# Nanobody mutations against a DUF6156 family protein

The target is a DUF6156 family protein from Methylovulum.

Target sequence: MNDKPLMNDTTARYFLSYSSVKLPLKLVNEITEADLNYRNFYYRGYYDAAGQLLHCQKIVYNEEASEHHYRYDENGMLVWAQISEDDEVREIDL

Starting nanobody binder, numbered sequentially along the chain: QVQLQESGGGLVQAGGSLRLSCAASGSISSINTAGWYRQAPGKQREFVAISLRDYTYYAGSVKGRFTISRDNAKNTVYLQMNSLEPEDTAVYYCNVPANGRKYWGQGTQVTVSA

Here is the predicted structure of the unmutated complex.
Amino acid sequence: MNDKPLMNDTTARYFLSYSSVKLPLKLVNEITEADLNYRNFYYRGYYDAAGQLLHCQKIVYNEEASEHHYRYDENGMLVWAQISEDDEVREIDL
Amino acid sequence: QVQLQESGGGLVQAGGSLRLSCAASGSISSINTAGWYRQAPGKQREFVAISLRDYTYYAGSVKGRFTISRDNAKNTVYLQMNSLEPEDTAVYYCNVPANGRKYWGQGTQVTVSA
């Protein structure tokens, strides 16, 4: 089967917002990298091959305002998150 | 306080290798999570490699060429960069979250010539 070890590769995808009130964030309103030239606020997200969000950043005026890292179990359930905002970092075990 | 000191950057020909180091000092007992990021001229900073406890992942552009690792006895994070390409030219930054705070290094320049 296609179960790879704990190594994932991603490319950036860009979004205008998110729609979830729970973790992981659900990024929505996808845009292209070309659309970034006139945007001061957007999200940059990275997904694994199964479509799960591994990592996302909120970009405000070309600076990272927040950053999330996520880990999932084999059933796709979120089991860990690391959240940073304004230099404060917290970890959440689920 | 935690301080991060990056080293190992420099000029290298395409196809070559470099190993970056990020030594953490100060009020830190171990490194559980670490990341490498890079910023090329005129581009946004992007992630390169992330180590989250027992989990690692890489930007697609560096898969198979770069390896992140940690040596907790030395409180140091590494990025082994092989098969370097001119497109890897950038300032590389490390990030180590510790003690409820996010710490960044000052960056080290990597320049890959054709």

All structures and binding effects here are computer predictions, not measurements.

## Round 1: Asp54→Met

Against the target, Asp54→Met in the binder's CDR2 makes for a worse predicted binder. The aspartate forms a salt bridge with target Arg71, which neutral methionine cannot replace. The mutant cannot be placed reliably on the target, however, so that explanation is tentative. The starting design remains the current lead.

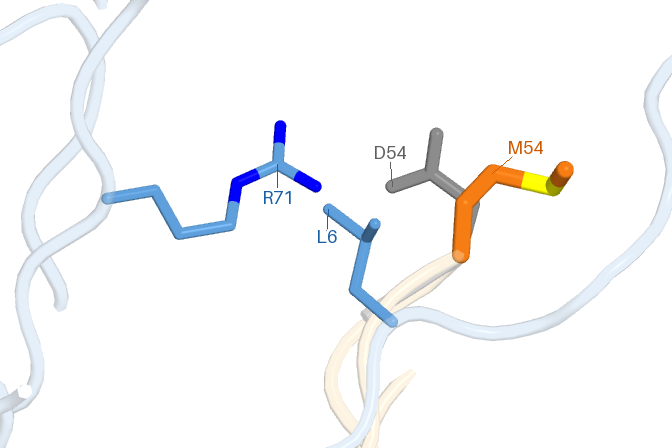
Asp54→Met near target Leu6 and Arg71, with the old side chain in gray, the new one in orange and target residues in blue. Only one of the repeated predictions is pictured each time, with dashes for its possible hydrogen bonds; the text counts only contacts that most of the models share.

## Round 2: Thr33→Ser

The predicted outcome of Thr33→Ser in CDR1 is a gain in binding. Threonine hydrogen-bonds to target Gln82, whereas serine, a methyl group smaller, only grazes target Gln82 and Glu91. The contacts do not explain the gain, though they suggest that this hydrogen bond is dispensable. Ser33 is carried forward.

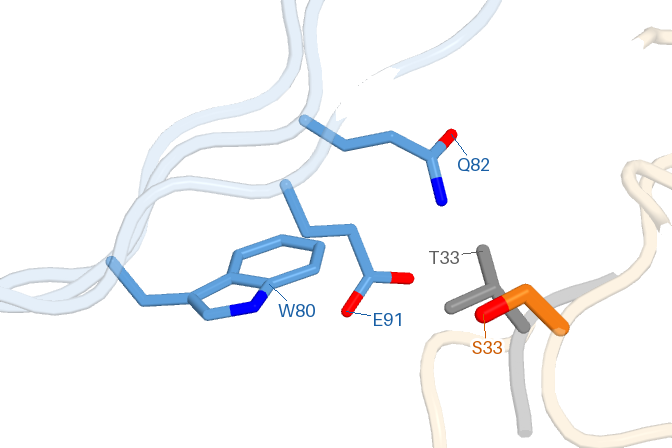
Thr33→Ser with target Trp80, Gln82 and Glu91.

## Round 3: Gly100→Pro

Computationally, the binder carrying Gly100→Pro in CDR3 binds less well than the current lead. Both residues make a backbone hydrogen bond with target Val89, so no lost contact accounts for the drop. Proline's ring restricts the backbone and may strain the loop. Glycine stays.

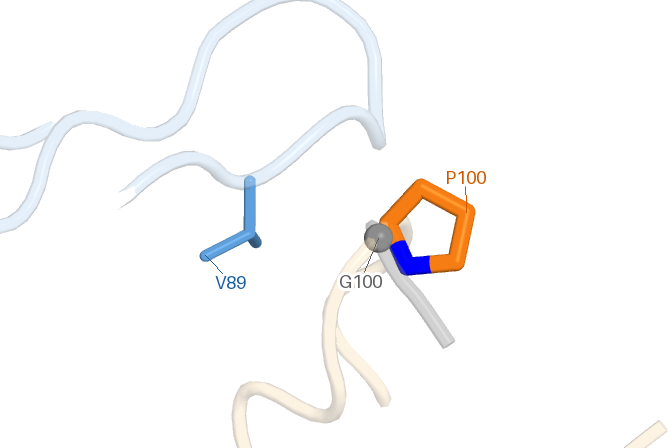
Gly100→Pro beside target Val89.

## Round 4: Tyr58→Arg

Tyr58→Arg in CDR2 makes for a better binder in the model. In the current lead, tyrosine offers only a backbone hydrogen bond to target Thr10. Arginine keeps it, pairs backbone to backbone with target Asn8 and Thr10, lies against Met7 and Asp9, and forms a salt bridge with Asp9.

Nearby, binder Thr56 gains backbone hydrogen bonds to target Asn8, and binder Tyr57 settles against target Thr10. A long, positive side chain seems to help secure this acidic loop near the target's N-terminus. Arg58 joins the lead.

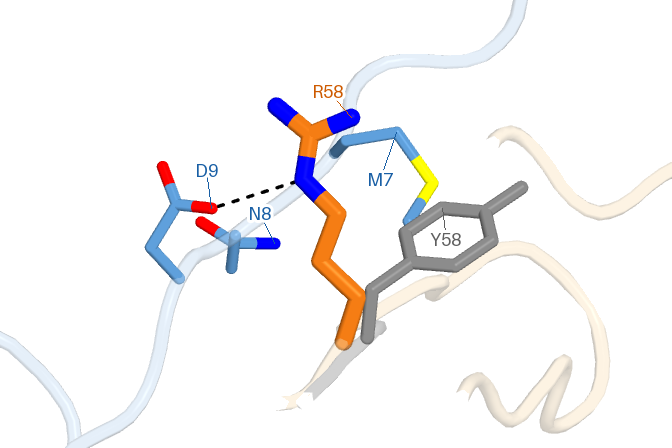
Tyr58→Arg alongside target Met7, Asn8 and Asp9.

## Round 5: Lys102→His

The computed outcome of Lys102→His in CDR3 is a loss of binding. Lysine forms a salt bridge with target Glu67, hydrogen-bonds to Ser84, and meets Asp87 through both packing and a backbone hydrogen bond. Histidine engages only target Ser84, and binder Arg53 also loses its salt bridge to target Glu91. Shorter and mostly neutral, histidine probably suits this acidic patch poorly. Lysine is retained.

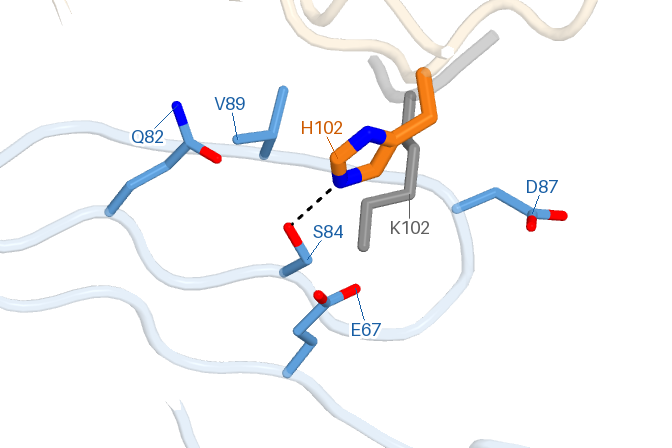
Lys102→His among target Glu67, Gln82, Ser84, Asp87 and Val89.

## Round 6: Arg101→Tyr

In the model, Arg101→Tyr in CDR3 binds unfavorably compared with the current lead. Arginine merely brushes target Asp87, Glu88 and Val89, and tyrosine brushes only Asp87 and Val89. Removing a positive charge near two acids may cost longer-range attraction. Farther away, binder Phe47 gains contact with target Thr10, but binder residues 56 to 58 lose contacts with target Asn8 and Thr10. The mutation is dropped.

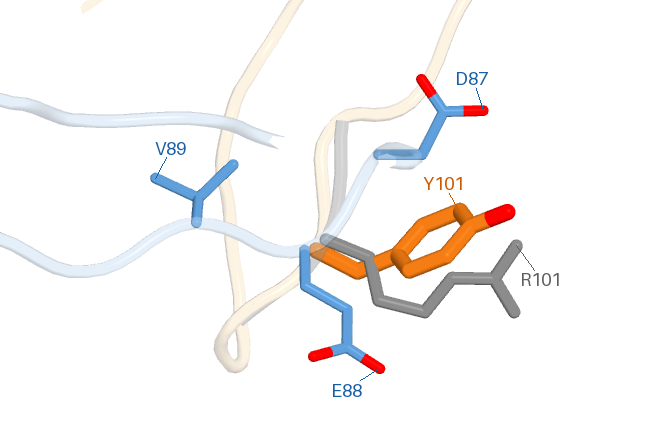
Arg101→Tyr near target Asp87, Glu88 and Val89.

## Round 7: Tyr55→Gly

Tyr55→Gly in CDR2 leaves predicted binding about unchanged. The tyrosine ring rests against target Arg71, while glycine makes no lasting contact. Binder Arg53 loses its salt bridge to target Glu91, but binder Ser33 and Tyr57 gain hydrogen bonds to target Gln82 and the Leu54 backbone, respectively. These shifts may offset the missing ring. The lead keeps tyrosine.

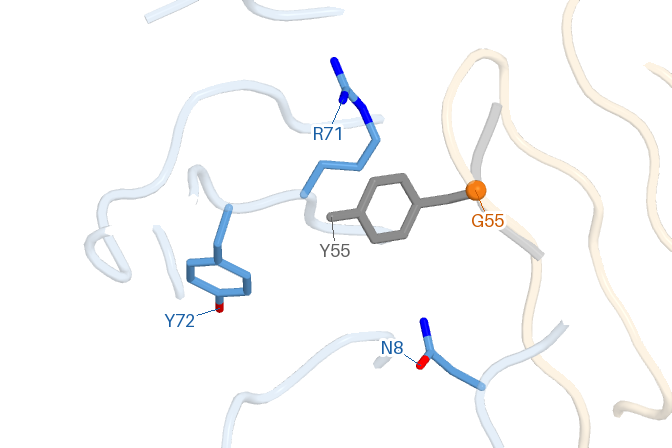
Tyr55→Gly with target Asn8, Arg71 and Tyr72.

## Round 8: Gly100→Arg

The predicted outcome of Gly100→Arg is no real change in binding. The backbone hydrogen bond with target Val89 persists, and the long side chain adds no contact. This CDR3 position evidently has room, which suggests that proline's problem is backbone geometry more than bulk. The current lead stands.

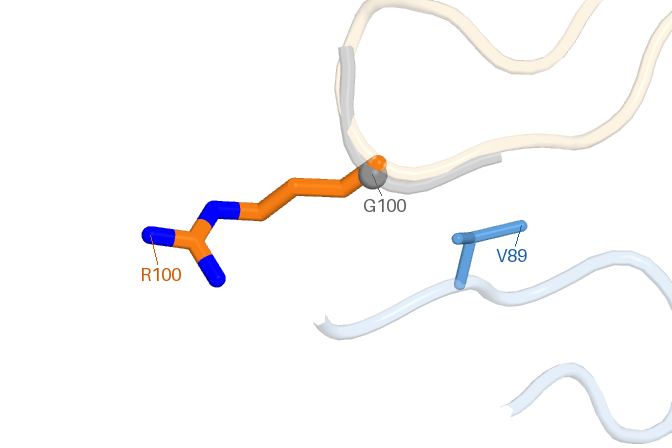
Gly100→Arg beside target Val89.

## Round 9: Tyr55→Lys

Computationally, the binder carrying Tyr55→Lys binds far less well than the current lead. Lysine gives up the ring's contact with target Arg71 and lies against target Leu6 instead. Binder Thr56 loses a hydrogen bond to target Asn8, and binder Tyr57 loses packing with target Thr10 and His55. Since glycine is tolerated, lysine probably does active harm, perhaps through charge repulsion from target Arg71. It is discarded.

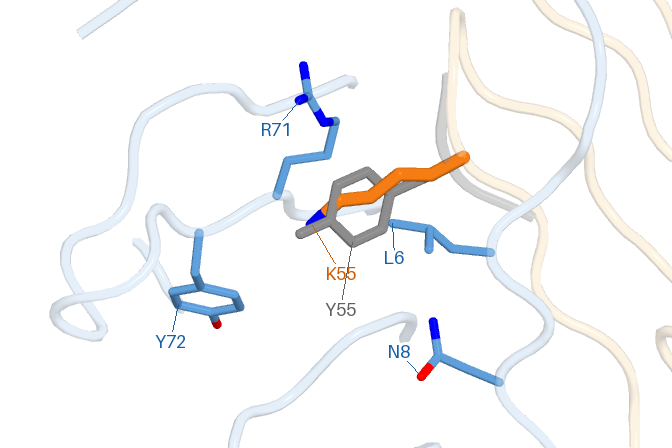
Tyr55→Lys with target Leu6, Asn8, Arg71 and Tyr72.

## Round 10: Asp54→Glu + Tyr55→Glu

Together, Asp54→Glu + Tyr55→Glu make for a worse predicted binder. At binder position 54, neither the current lead's aspartate nor the new glutamate holds a stable contact. Glu55 replaces ring packing with a salt bridge to target Arg71, while binder framework residue Ile68 loses touch with target Met7. A new charge pair thus need not improve a design, although the loss cannot be assigned to either mutation alone. Neither is kept.

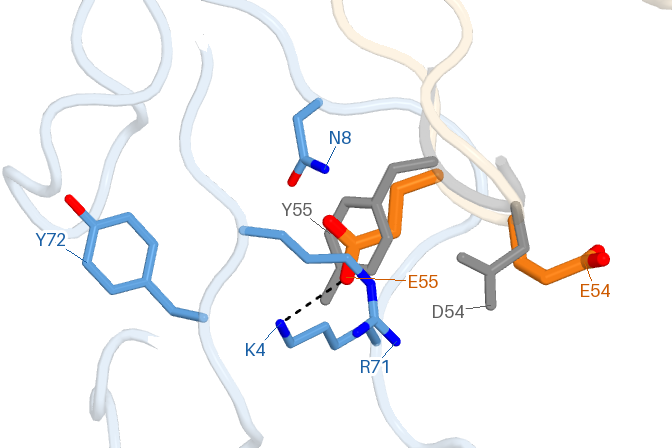
Asp54→Glu + Tyr55→Glu near target Lys4, Asn8, Arg71 and Tyr72.

## Round 11: Arg58→Ser

The modelled outcome of Arg58→Ser is weaker binding. Serine preserves the backbone hydrogen bonds with target Asn8 and Thr10, but loses the Asp9 salt bridge and the packing against Met7 and Asp9. Binder Thr56 also loses a hydrogen bond to target Asn8. This supports the idea that arginine's side chain contributes beyond backbone pairing, and it stays.

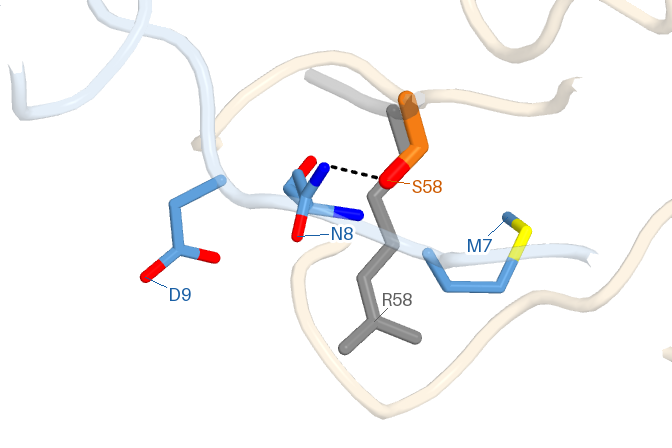
Arg58→Ser alongside target Met7, Asn8 and Asp9.

## Round 12: Ser33→Ile + Tyr55→Phe

Computationally, the binder carrying Ser33→Ile + Tyr55→Phe binds favorably compared with the current lead. Serine only skims target Trp80 and Gln82, whereas isoleucine sits against the Trp80 ring. Phenylalanine keeps tyrosine's contact with target Arg71 and adds Asn8 and Leu54. Meanwhile, binder Arg53 loses its packing with target Trp80 and its salt bridge to Asp93.

Both mutations replace a hydroxyl-bearing side chain with a nonpolar one, and better hydrophobic packing plausibly explains the gain. Their separate shares are unknown, and both are carried forward.

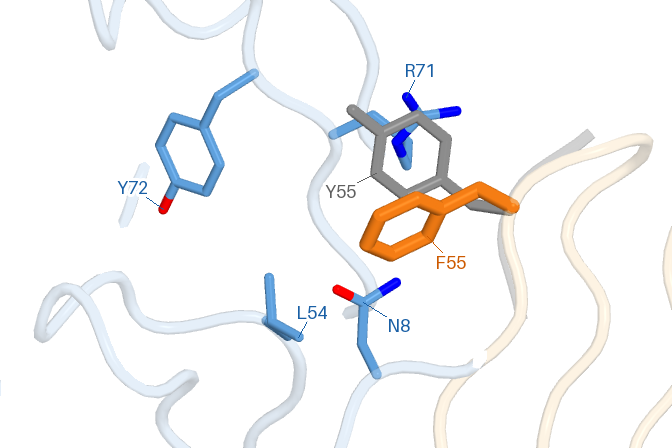
Tyr55→Phe, one of the pair of mutations, with target Asn8, Leu54, Arg71 and Tyr72.

## Round 13: Leu52→Ile

Against the target, Leu52→Ile in CDR2 makes for a far better predicted binder. Both isomers lie against target Arg71 and Trp80. Elsewhere, binder Tyr57 gains a hydrogen bond to target His55, and binder Arg45 loses a backbone hydrogen bond to target Arg44. These changes hardly explain so large an effect. Isoleucine branches closer to the backbone, which may improve the fit or steady CDR2. Ile52 enters the lead.

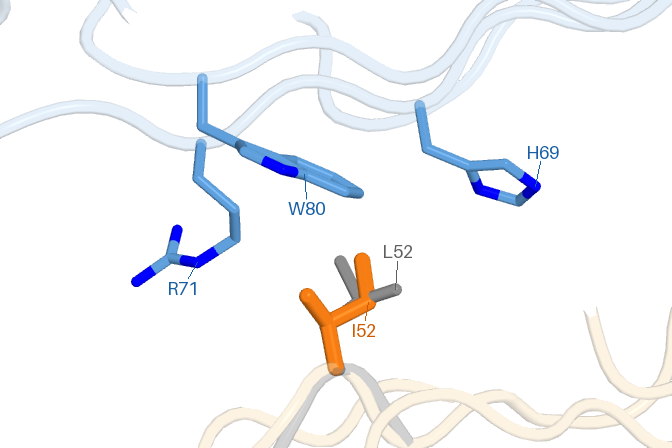
Leu52→Ile with target His69, Arg71 and Trp80.

## Round 14: Ala59→Val

The predicted outcome of Ala59→Val in CDR2 is a loss of binding. Alanine lightly touches target Thr10 and Tyr46, while valine presses against Tyr46. Binder Tyr57 exchanges its hydrogen bond to target His55 for one to the target's Leu54 backbone. The added bulk may nudge the loop out of its preferred position. Alanine stays.

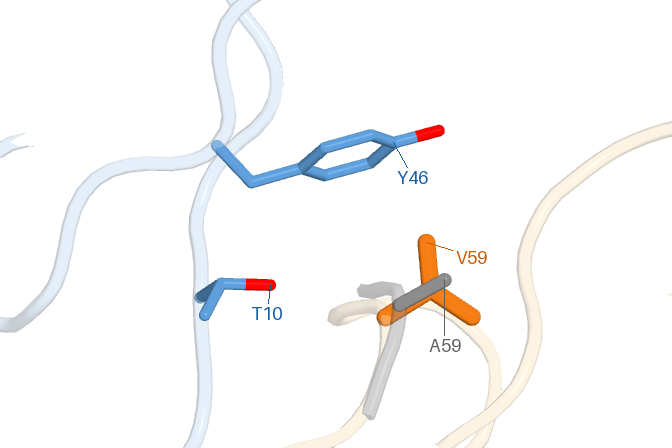
Ala59→Val near target Thr10 and Tyr46.

## Round 15: Phe55→Val

In the model, the binder carrying Phe55→Val binds far more weakly than the current lead. Phenylalanine spans target Asn8, Leu54 and Arg71, but valine reaches only Arg71. Binder Thr56 gains a backbone hydrogen bond with target Leu6, yet binder Tyr57 loses its bond to target His55 and binder Ile68 leaves target Met7. Glycine's tolerance in an earlier lead argues against size alone as the cause, so valine's branching may also distort the loop. Phenylalanine is retained.

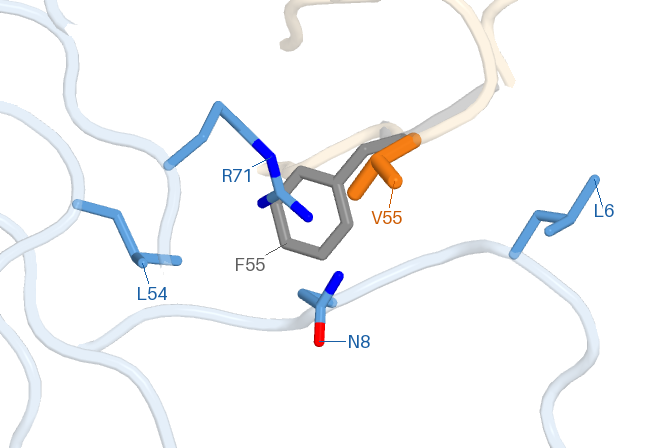
Phe55→Val with target Leu6, Asn8, Leu54 and Arg71.

## Round 16: Phe55→Leu

Phe55→Leu makes for a worse computed binder. Leucine likewise keeps target Arg71 but misses Asn8 and Leu54, and binder Tyr57 again loses its bond to target His55. Binder Ile52 gains contact with target His69. Binder Asp54 forms a salt bridge with target Arg71, though binder Arg53 brings a like charge close to that same arginine. A flat ring appears to fit here better than an aliphatic chain, and Phe55 stays.

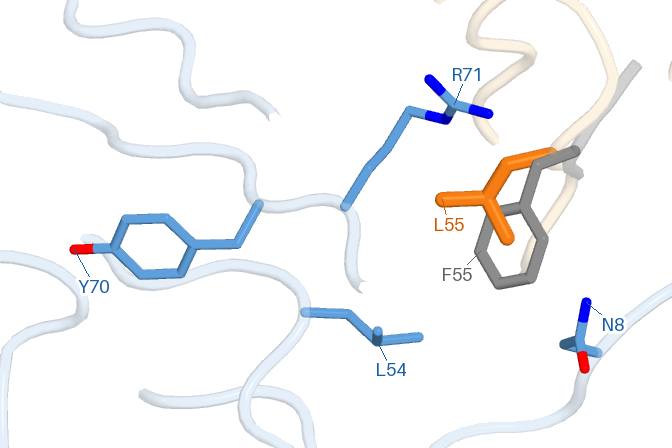
Phe55→Leu with target Asn8, Leu54, Tyr70 and Arg71.

## The resulting design

The best design is the lead from round 13, which differs from the start by Thr33→Ile + Leu52→Ile + Tyr55→Phe + Tyr58→Arg. It is predicted to bind far better than the starting nanobody, with a confidently modelled interface.

Final sequence: QVQLQESGGGLVQAGGSLRLSCAASGSISSINIAGWYRQAPGKQREFVAISIRDFTYRAGSVKGRFTISRDNAKNTVYLQMNSLEPEDTAVYYCNVPANGRKYWGQGTQVTVSA

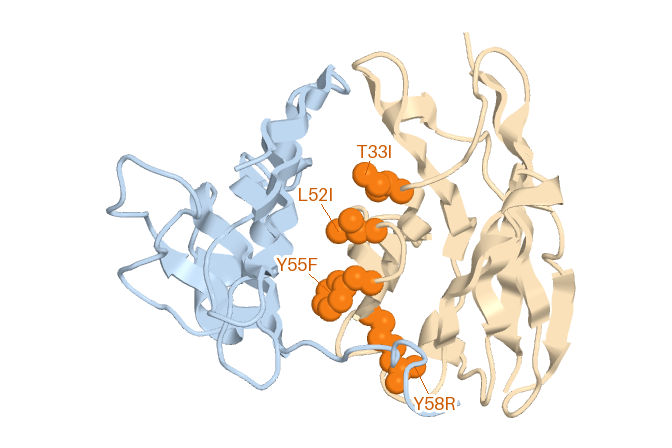
The whole final complex, with the target in pale blue, the binder in pale orange and side chains that differ from the start as orange spheres.

## What this target wants from a binder

The predictions favor nonpolar side chains around target Trp80, Arg71 and Leu54: isoleucine at binder position 52, and the jointly introduced Ile33 and Phe55. Along the target's loop from Met7 to Thr10, they favor backbone pairing through binder residues 56, 58 and 60, with Arg58 reaching target Asp9. Between these regions, binder Tyr57 hydrogen-bonds to target His55 and His69.

In CDR3, the predictions favor positive charge, with Lys102 pairing with target Glu67 and Arg101 lying near target Asp87 and Glu88. Binder position 100 bonds through its backbone and accepts glycine or arginine. Framework residues also contribute contacts, including binder Tyr37 with target Glu67 and binder Phe47 with target Tyr46 and His55, but they go untested.

On the binder, the predictions argue most strongly against lysine or valine at 55. They also disfavor leucine there, paired glutamates at 54 and 55, serine at 58, valine at 59, proline at 100, tyrosine at 101, histidine at 102 and, less certainly, methionine at 54.